Mutational analysis of a minibinder against the phage T4 head completion nuclease

The target is the head completion nuclease of Enterobacteria phage T4.

Target sequence: MAYSGKWVPKNISKYRGDPKKITYRSNWEKFFFEWLDKNPEIIAWGSETAVIPYFCNAEGKKRRYFMDIWMKDSSGQEFFIEIKPKKETQPPVKPAHLTTAAKKRFMNEIYTWSVNTDKWKAAQSLAEKRGIKFRILTEDGLRALGFKGA

Starting binder sequence: QLTILEIKEAMEKQIKENPDLDDEINEILNKLLKELLKQEKKIKSPIRVAGASGSFRALFYGPDQ

Backbone model:
Amino acid sequence: MAYSGKWVPKNISKYRGDPKKITYRSNWEKFFFEWLDKNPEIIAWGSETAVIPYFCNAEGKKRRYFMDIWMKDSSGQEFFIEIKPKKETQPPVKPAHLTTAAKKRFMNEIYTWSVNTDKWKAAQSLAEKRGIKFRILTEDGLRALGFKGA
Amino acid sequence: QLTILEIKEAMEKQIKENPDLDDEINEILNKLLKELLKQEKKIKSPIRVAGASGSFRALFYGPDQ
């Protein structure tokens, strides 16, 4: 279950981009924006400001995607952060019983996995070239930062 | 050579157009699924998942490679 909304930083000076145009698309994003905004270790950050080109093998064409978060800590280290459920960081599991509904769900999982894998390869490659660390933040990481929701 | 998207769209079309899903349609769906699985097996993942520790450094400075 996802919901979205406009979000306004309290520490506007840390934000890179238009602070009037920040949108969260999940409770996980909302929590992480709040954490970035208030954490003194983070000196600059932005939502959907990094654009990463990649070749999408699932579609046979070049695409671009927007990185969820760029952030810079007090040491000057930069990060690209993608927020994803842990299940989506793993290859899809073939269902034991392939009803029509199960086939459709599994097919969608394979498509999503293919697209995400190509996106993440491009993100990792670009990050390495620029001295940026690319990380996927799952529910485990969010809970470690203090997220208490679902 | 069909892309994963083309296979996906073909399967969706068959399901939508054939609510009865008789044995012939199910065989078509099974062939499309088999091809999709063949392409899925070629996917290599380079994923770097952040750690589960509560410290900023443990979460985000974990090993590269």

The structures and binding effects described here, however plausible, are computed predictions and have not been measured.

The first variant combines N26D in binder helix 2, where asparagine grazes target K103; P46S at the end of that helix, where proline rests on target K121; and A50V in the following loop, where alanine contacts target L137 and shares a backbone hydrogen bond with I136. It is predicted to bind about as well as the starting design, which remains the parent sequence. D26 forms a salt bridge with target K103 and V50 adds target R135, but S46 makes little contact, so gains and losses may cancel.

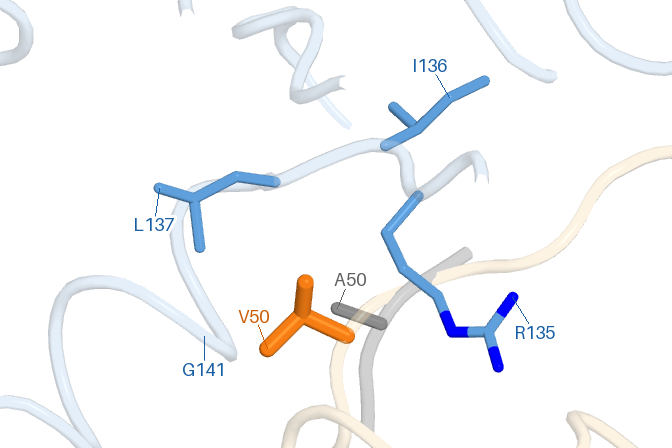
A50V near target R135, I136 and L137, with the old side chain gray, the new one orange and target residues blue. In every panel, a dashed line is a polar contact in that particular model; a bond that most other predictions lack is treated as absent in the text.

A52S changes a loop alanine that only brushes target D140 and A144. The expected effect is that binding becomes neither stronger nor weaker. Serine settles against target D140, apparently too peripheral a contact to matter.

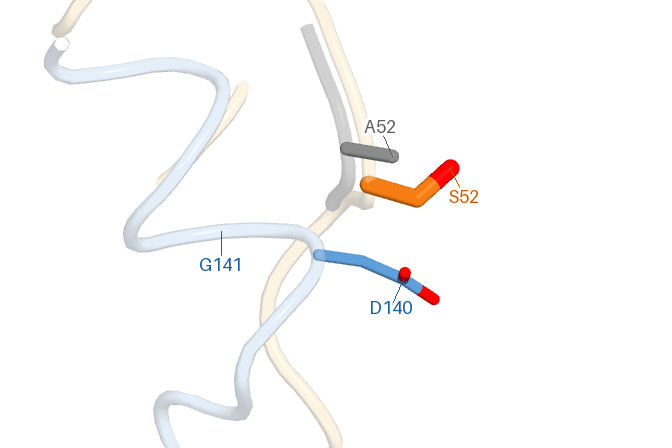
A52S beside target D140 and G141.

E40T shortens a helix 2 side chain lying against target I110. Relative to the parent sequence, it probably binds worse, according to the prediction. Threonine still touches I110, and the contacts offer no clear explanation.

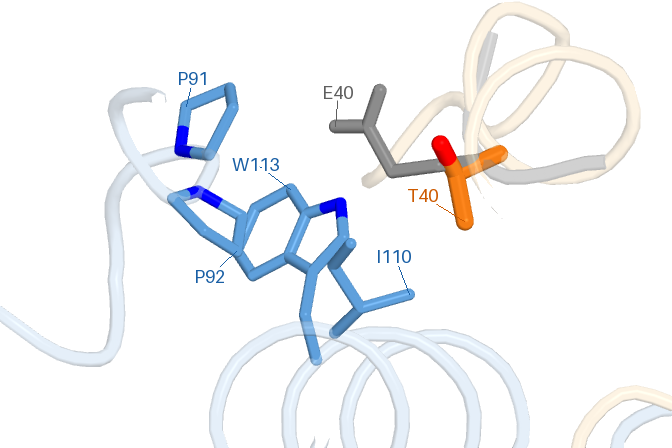
E40T with target P91, P92, I110 and W113.

M11I, at a helix 1 contact with target M107, is combined with L33H and Q39F in helix 2, where L33 touches target L98 and F106 and Q39 has no stable partner. If these mutations are made, modelled binding is likely to be poorer. H33 hydrogen-bonds to the backbone of target P92, but the binder shifts and its I15 and L21 lose target T100. No single mutation can be blamed.

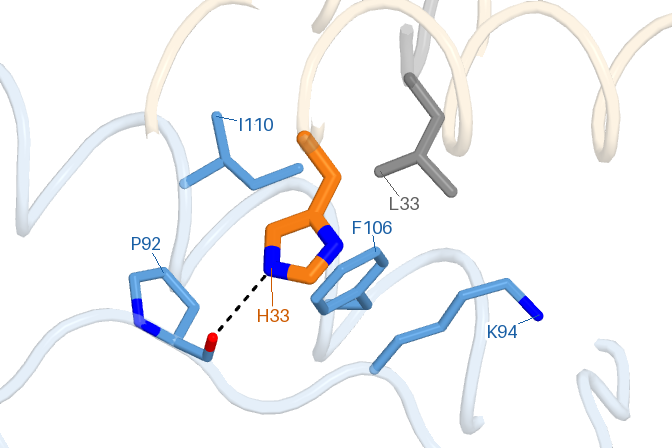
L33H near target P92, K94 and F106, with the old binder overlaid on the new pose.

I4N replaces a helix 1 isoleucine seated against target A58 and Y111. Following this mutation, the target is predicted to be bound far more weakly. The backbone hydrogen bond with A58 survives but the contact with Y111 does not, suggesting that a nonpolar side chain against this ring is important.

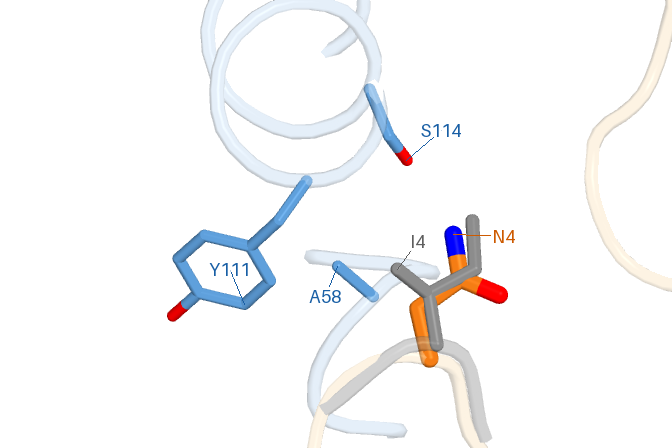
I4N with target A58, Y111 and S114.

L33Q puts an amide where leucine meets target L98 and F106. The variant gives a predicted affinity loss. Glutamine hydrogen-bonds to the target P92 backbone and touches K94 and F106, which perhaps fails to repay the lost hydrophobic contact with L98.

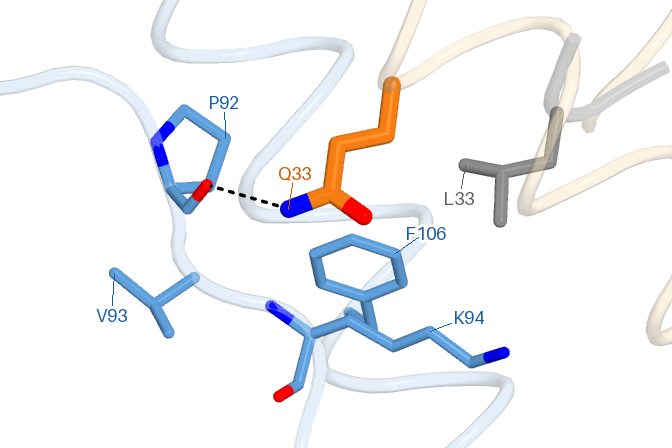
L33Q near target P92, K94 and F106, with the old binder overlaid on the new pose.

Q14M, at a helix 1 position without lasting target contact, is combined with E40T and A50V, whose original side chains touch target I110 and L137, respectively. This variant is predicted to bind the target better and becomes the parent sequence. T40 adds target W113 and V50 adds target R135, while M14 stays unengaged. Elsewhere, binder K8 gains a hydrogen bond to target N108. The extra packing may help, but credit cannot be divided: E40T alone is probably unfavorable, and A50V also appears in a neutral combination.

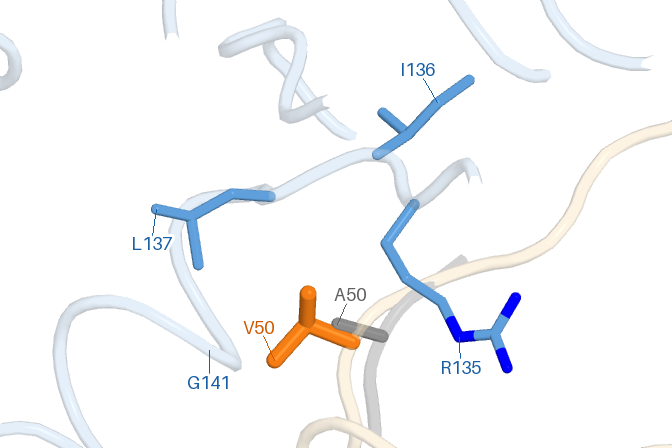
A50V with target R135, I136 and L137.

A52S is applied to the new parent sequence, where alanine again skims target D140 and A144. The likely effect is no change in computed binding. Serine touches the same pair just as lightly.

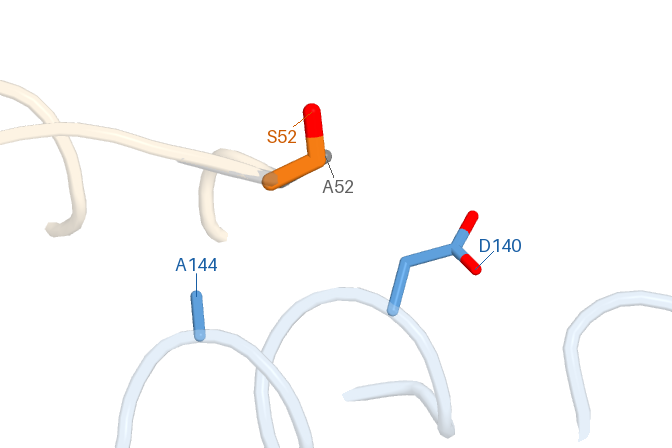
A52S beside target D140 and A144.

T40F and F56Y are next combined with the peripheral A52S. T40 touches target I110 and W113, and F56, in helix 3, sits among target W35, E41, I42, M71 and D73. Relative to the parent sequence, predicted binding is about the same. F40 additionally reaches target P91, P92 and F106, and Y56 hydrogen-bonds to target D73. Lost hydrogen bonds to target N108 and K103 may offset these additions.

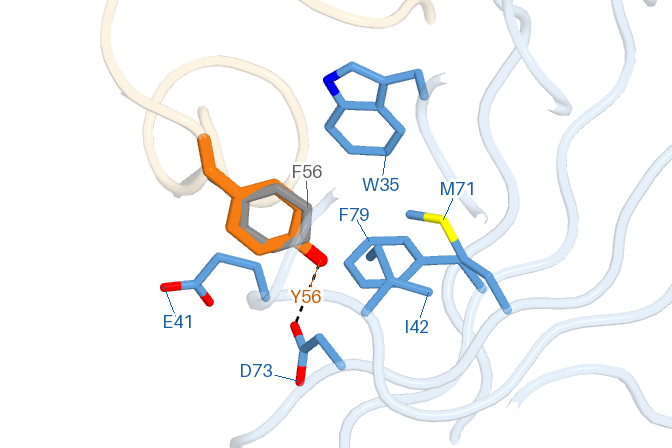
F56Y among target W35, I42, M71 and D73.

K8Q replaces a helix 1 lysine that lies along target M107, N108 and Y111 and hydrogen-bonds to N108. If it is made, binding is expected to be poorer. Glutamine scarcely engages these residues, plausibly because it lacks lysine's reach.

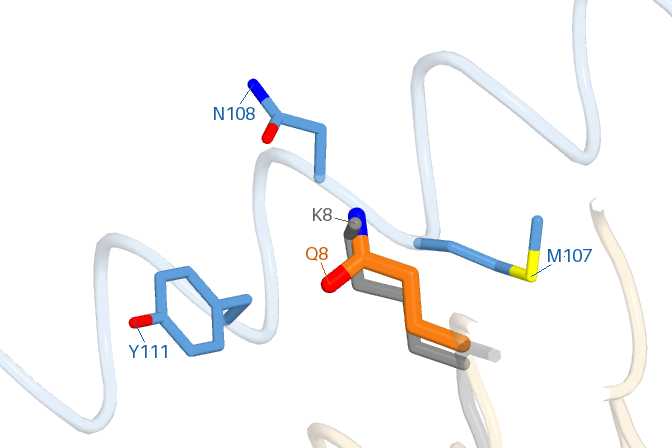
K8Q with target M107, N108 and Y111.

K8S places a still shorter side chain at the same three-residue contact. Following this mutation, the target is predicted to be bound far worse than by the parent sequence. Serine only grazes target M107, and binder L5 loses target E59 and Y111. The trend suggests that lysine's long aliphatic stem provides useful packing.

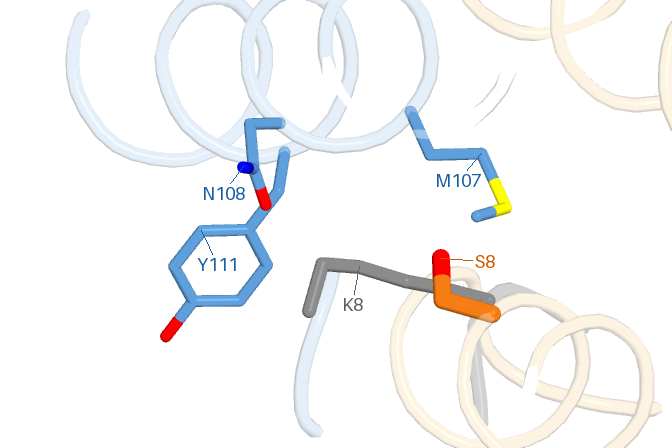
K8S with target M107, N108 and Y111.

L33H is now made alone, at the leucine contacting target L98 and F106. It yields a slight predicted affinity gain and is carried forward. Histidine hydrogen-bonds to the target P92 backbone and rests on K94 and F106, while binder D22 forms a salt bridge with target K103. Glutamine makes similar contacts yet fares worse, so the hydrogen bond alone seems insufficient. The ring may fit better, or the background may matter, since L33Q and the earlier L33H combination both derive from the starting design.

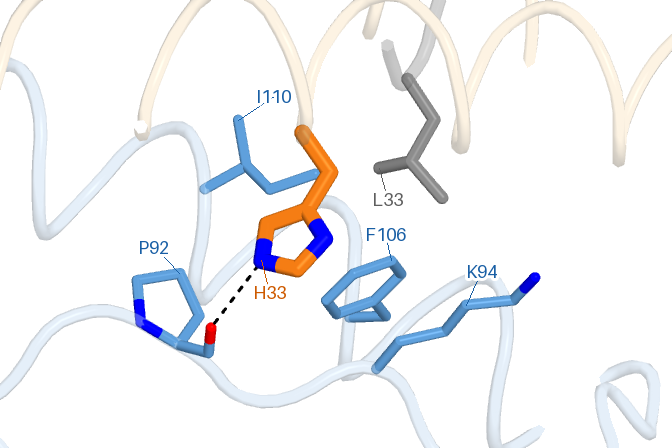
L33H near target P92, K94 and F106, with the old binder overlaid on the new pose.

L29E introduces a charge at a helix 2 leucine surrounded by target L98, K103, F106 and M107. The L29E variant is predicted to bind far worse. Glutamate forms a salt bridge with K103 but gives up the other three residues, and one ion pair presumably cannot replace that hydrophobic packing.

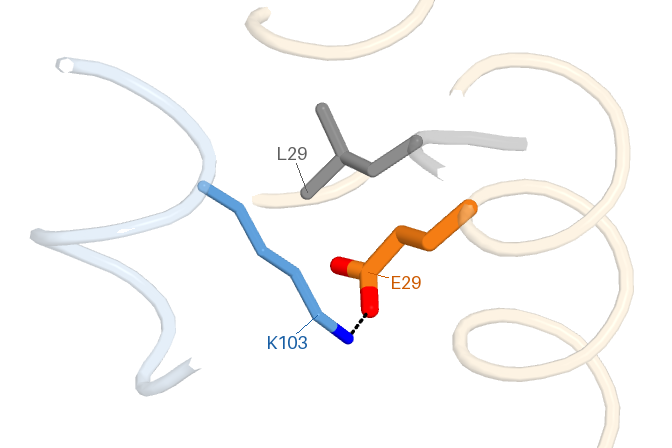
L29E beside target K103, with the old binder overlaid on the new pose.

F56V removes the helix 3 ring that contacts target W35, E41, I42, M71 and D73. The expected effect is weaker binding. Valine loses all of these and touches only target L145, so it appears too small to fill the site.

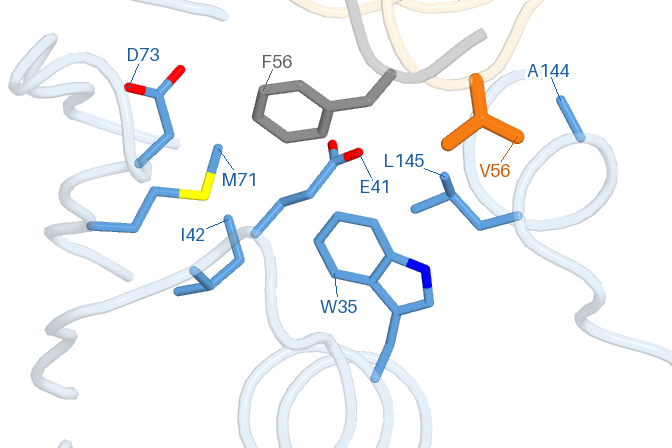
F56V with target W35, I42, M71, D73 and L145.

P46S changes the proline ending helix 2, which has no persistent target contact in the current parent sequence. Relative to that sequence, it is predicted to bind slightly better, and it is retained. Serine lies against target Q124, and either this contact or a less constrained backbone may account for the gain.

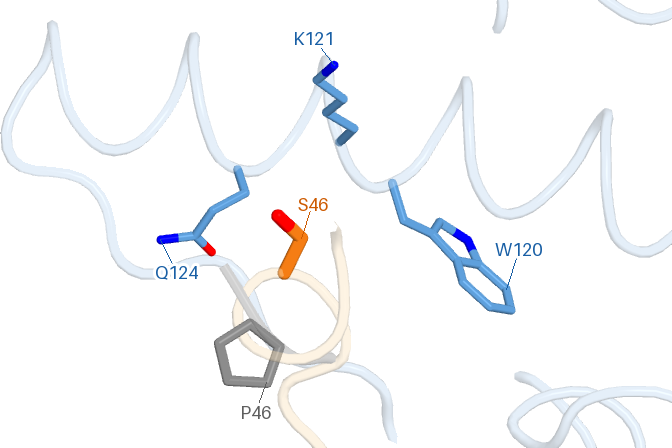
P46S near target W120, K121 and Q124.

K8W, R48Q and D64Y are made together. K8 spans target M107, N108 and Y111; loop residue R48 pairs with the backbone of target I136 near the like-charged R135; and D64, in the tail, has no steady partner. With these mutations, binding is expected to be much poorer. Q48 gains hydrogen bonds to target Q124 and R135 and Y64 stays free, whereas W8 keeps only target M107. The other position 8 variants make K8W the likeliest cause, although it is not isolated here.

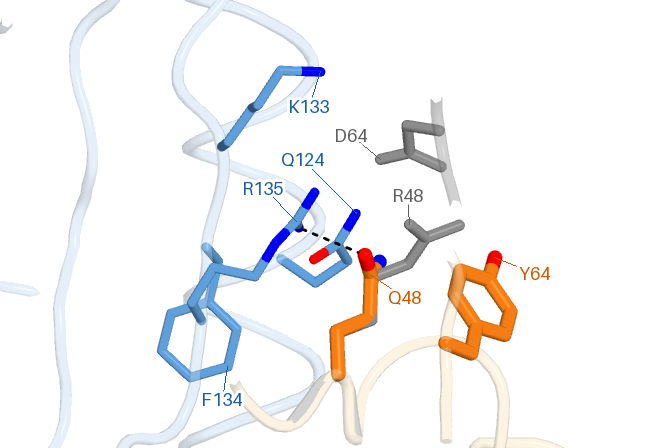
R48Q and D64Y with target Q124, K133 and R135.

A52S is made in the current background, with alanine still at the fringe of target D140 and A144. Following the mutation, the target is predicted to be bound about as well as before. Serine again finds no firm partner.

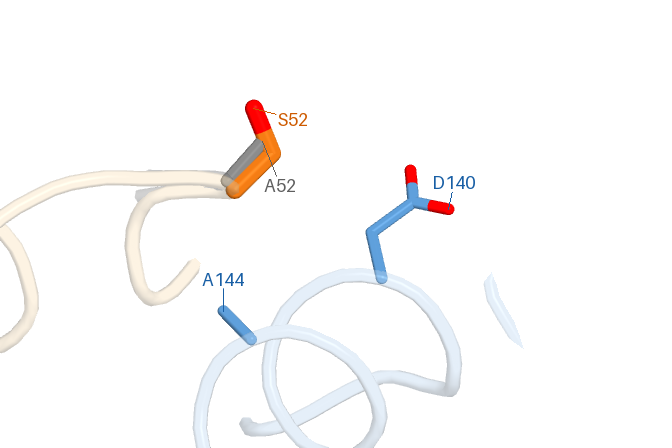
A52S beside target D140 and A144.

F56Y alone adds a hydroxyl to the ring lying against target W35, I42, M71 and D73. The result is approximate parity in predicted affinity. Tyrosine keeps these contacts and hydrogen-bonds to D73, suggesting that the ring does the work and the new bond roughly repays the cost of shedding water.

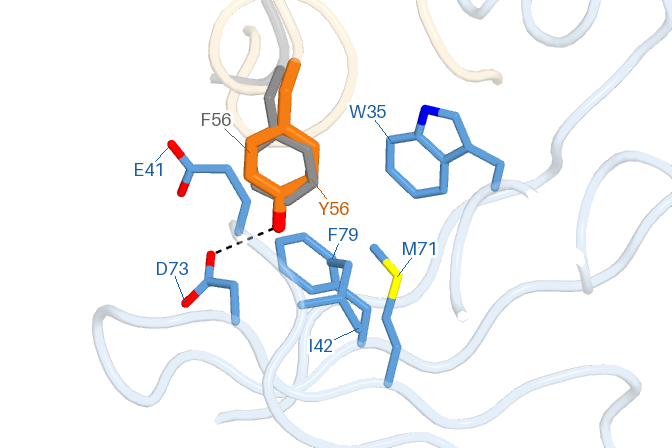
F56Y among target W35, I42, M71 and D73.

The reversions H33L and S46P are combined with the loop mutation S53G. H33 engages target P92, K94 and F106, S46 touches target Q124, and S53 brushes target A144. This variant is predicted to bind the target worse. L33 loses the P92 hydrogen bond and meets target L98, K103 and F106, while P46 lies on target W113, T117 and W120. Binder I4 also loses its backbone bond with target A58. The outcome is consistent with undoing two small gains, though glycine's flexibility could contribute.

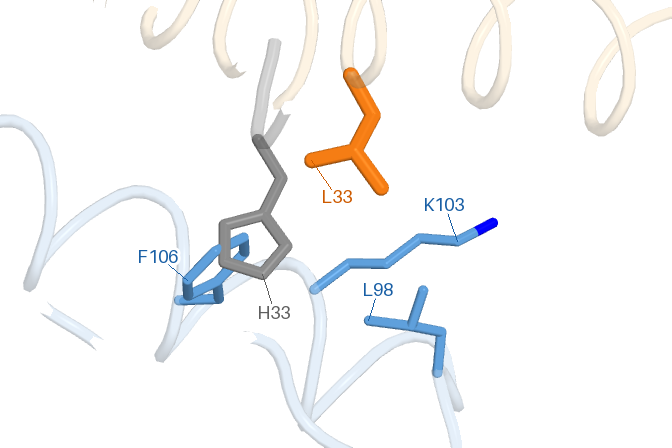
H33L near target L98, K103 and F106, with the old binder overlaid on the new pose.

The best design overall carries Q14M, L33H, E40T, P46S and A50V. It is predicted to bind far better than the starting design, and its interface is modelled with confidence.

Final binder sequence: QLTILEIKEAMEKMIKENPDLDDEINEILNKLHKELLKQTKKIKSSIRVVGASGSFRALFYGPDQ

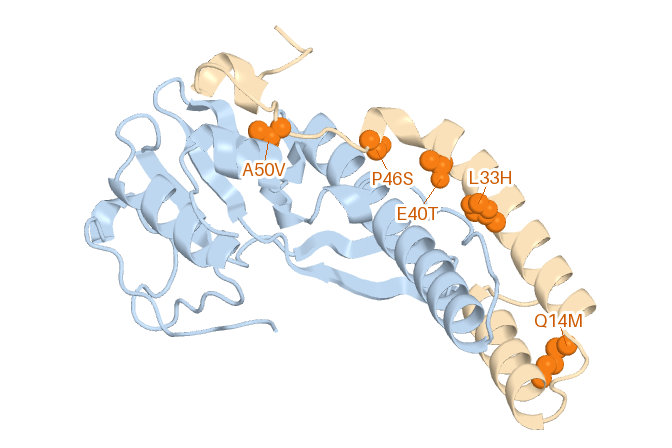
The final complex, with the target pale blue, the binder pale orange and side chains that differ from the start as orange spheres.

The predictions favor a binder that covers this target's nonpolar surfaces with well-fitted side chains: a hydrophobic residue at position 4 against target Y111, a long lysine at 8 along target M107, N108 and Y111, leucine at 29 against target F106 and M107, and phenylalanine or tyrosine at 56 beside target W35 and I42. Binder F60 and Y61 near target F79, and the backbone pairing of positions 48 and 50 with target I136, also form part of the interface, though their contribution is untested. In the later backgrounds, histidine at 33 and serine at 46 bring small predicted gains, while M14, T40 and V50 are supported only as a set. Position 52 accepts alanine or serine. The predictions disfavor shortening position 8, removing the ring at 56, and trading hydrophobic contact at 4 or 29 for a polar or charged group, even one that forms a salt bridge.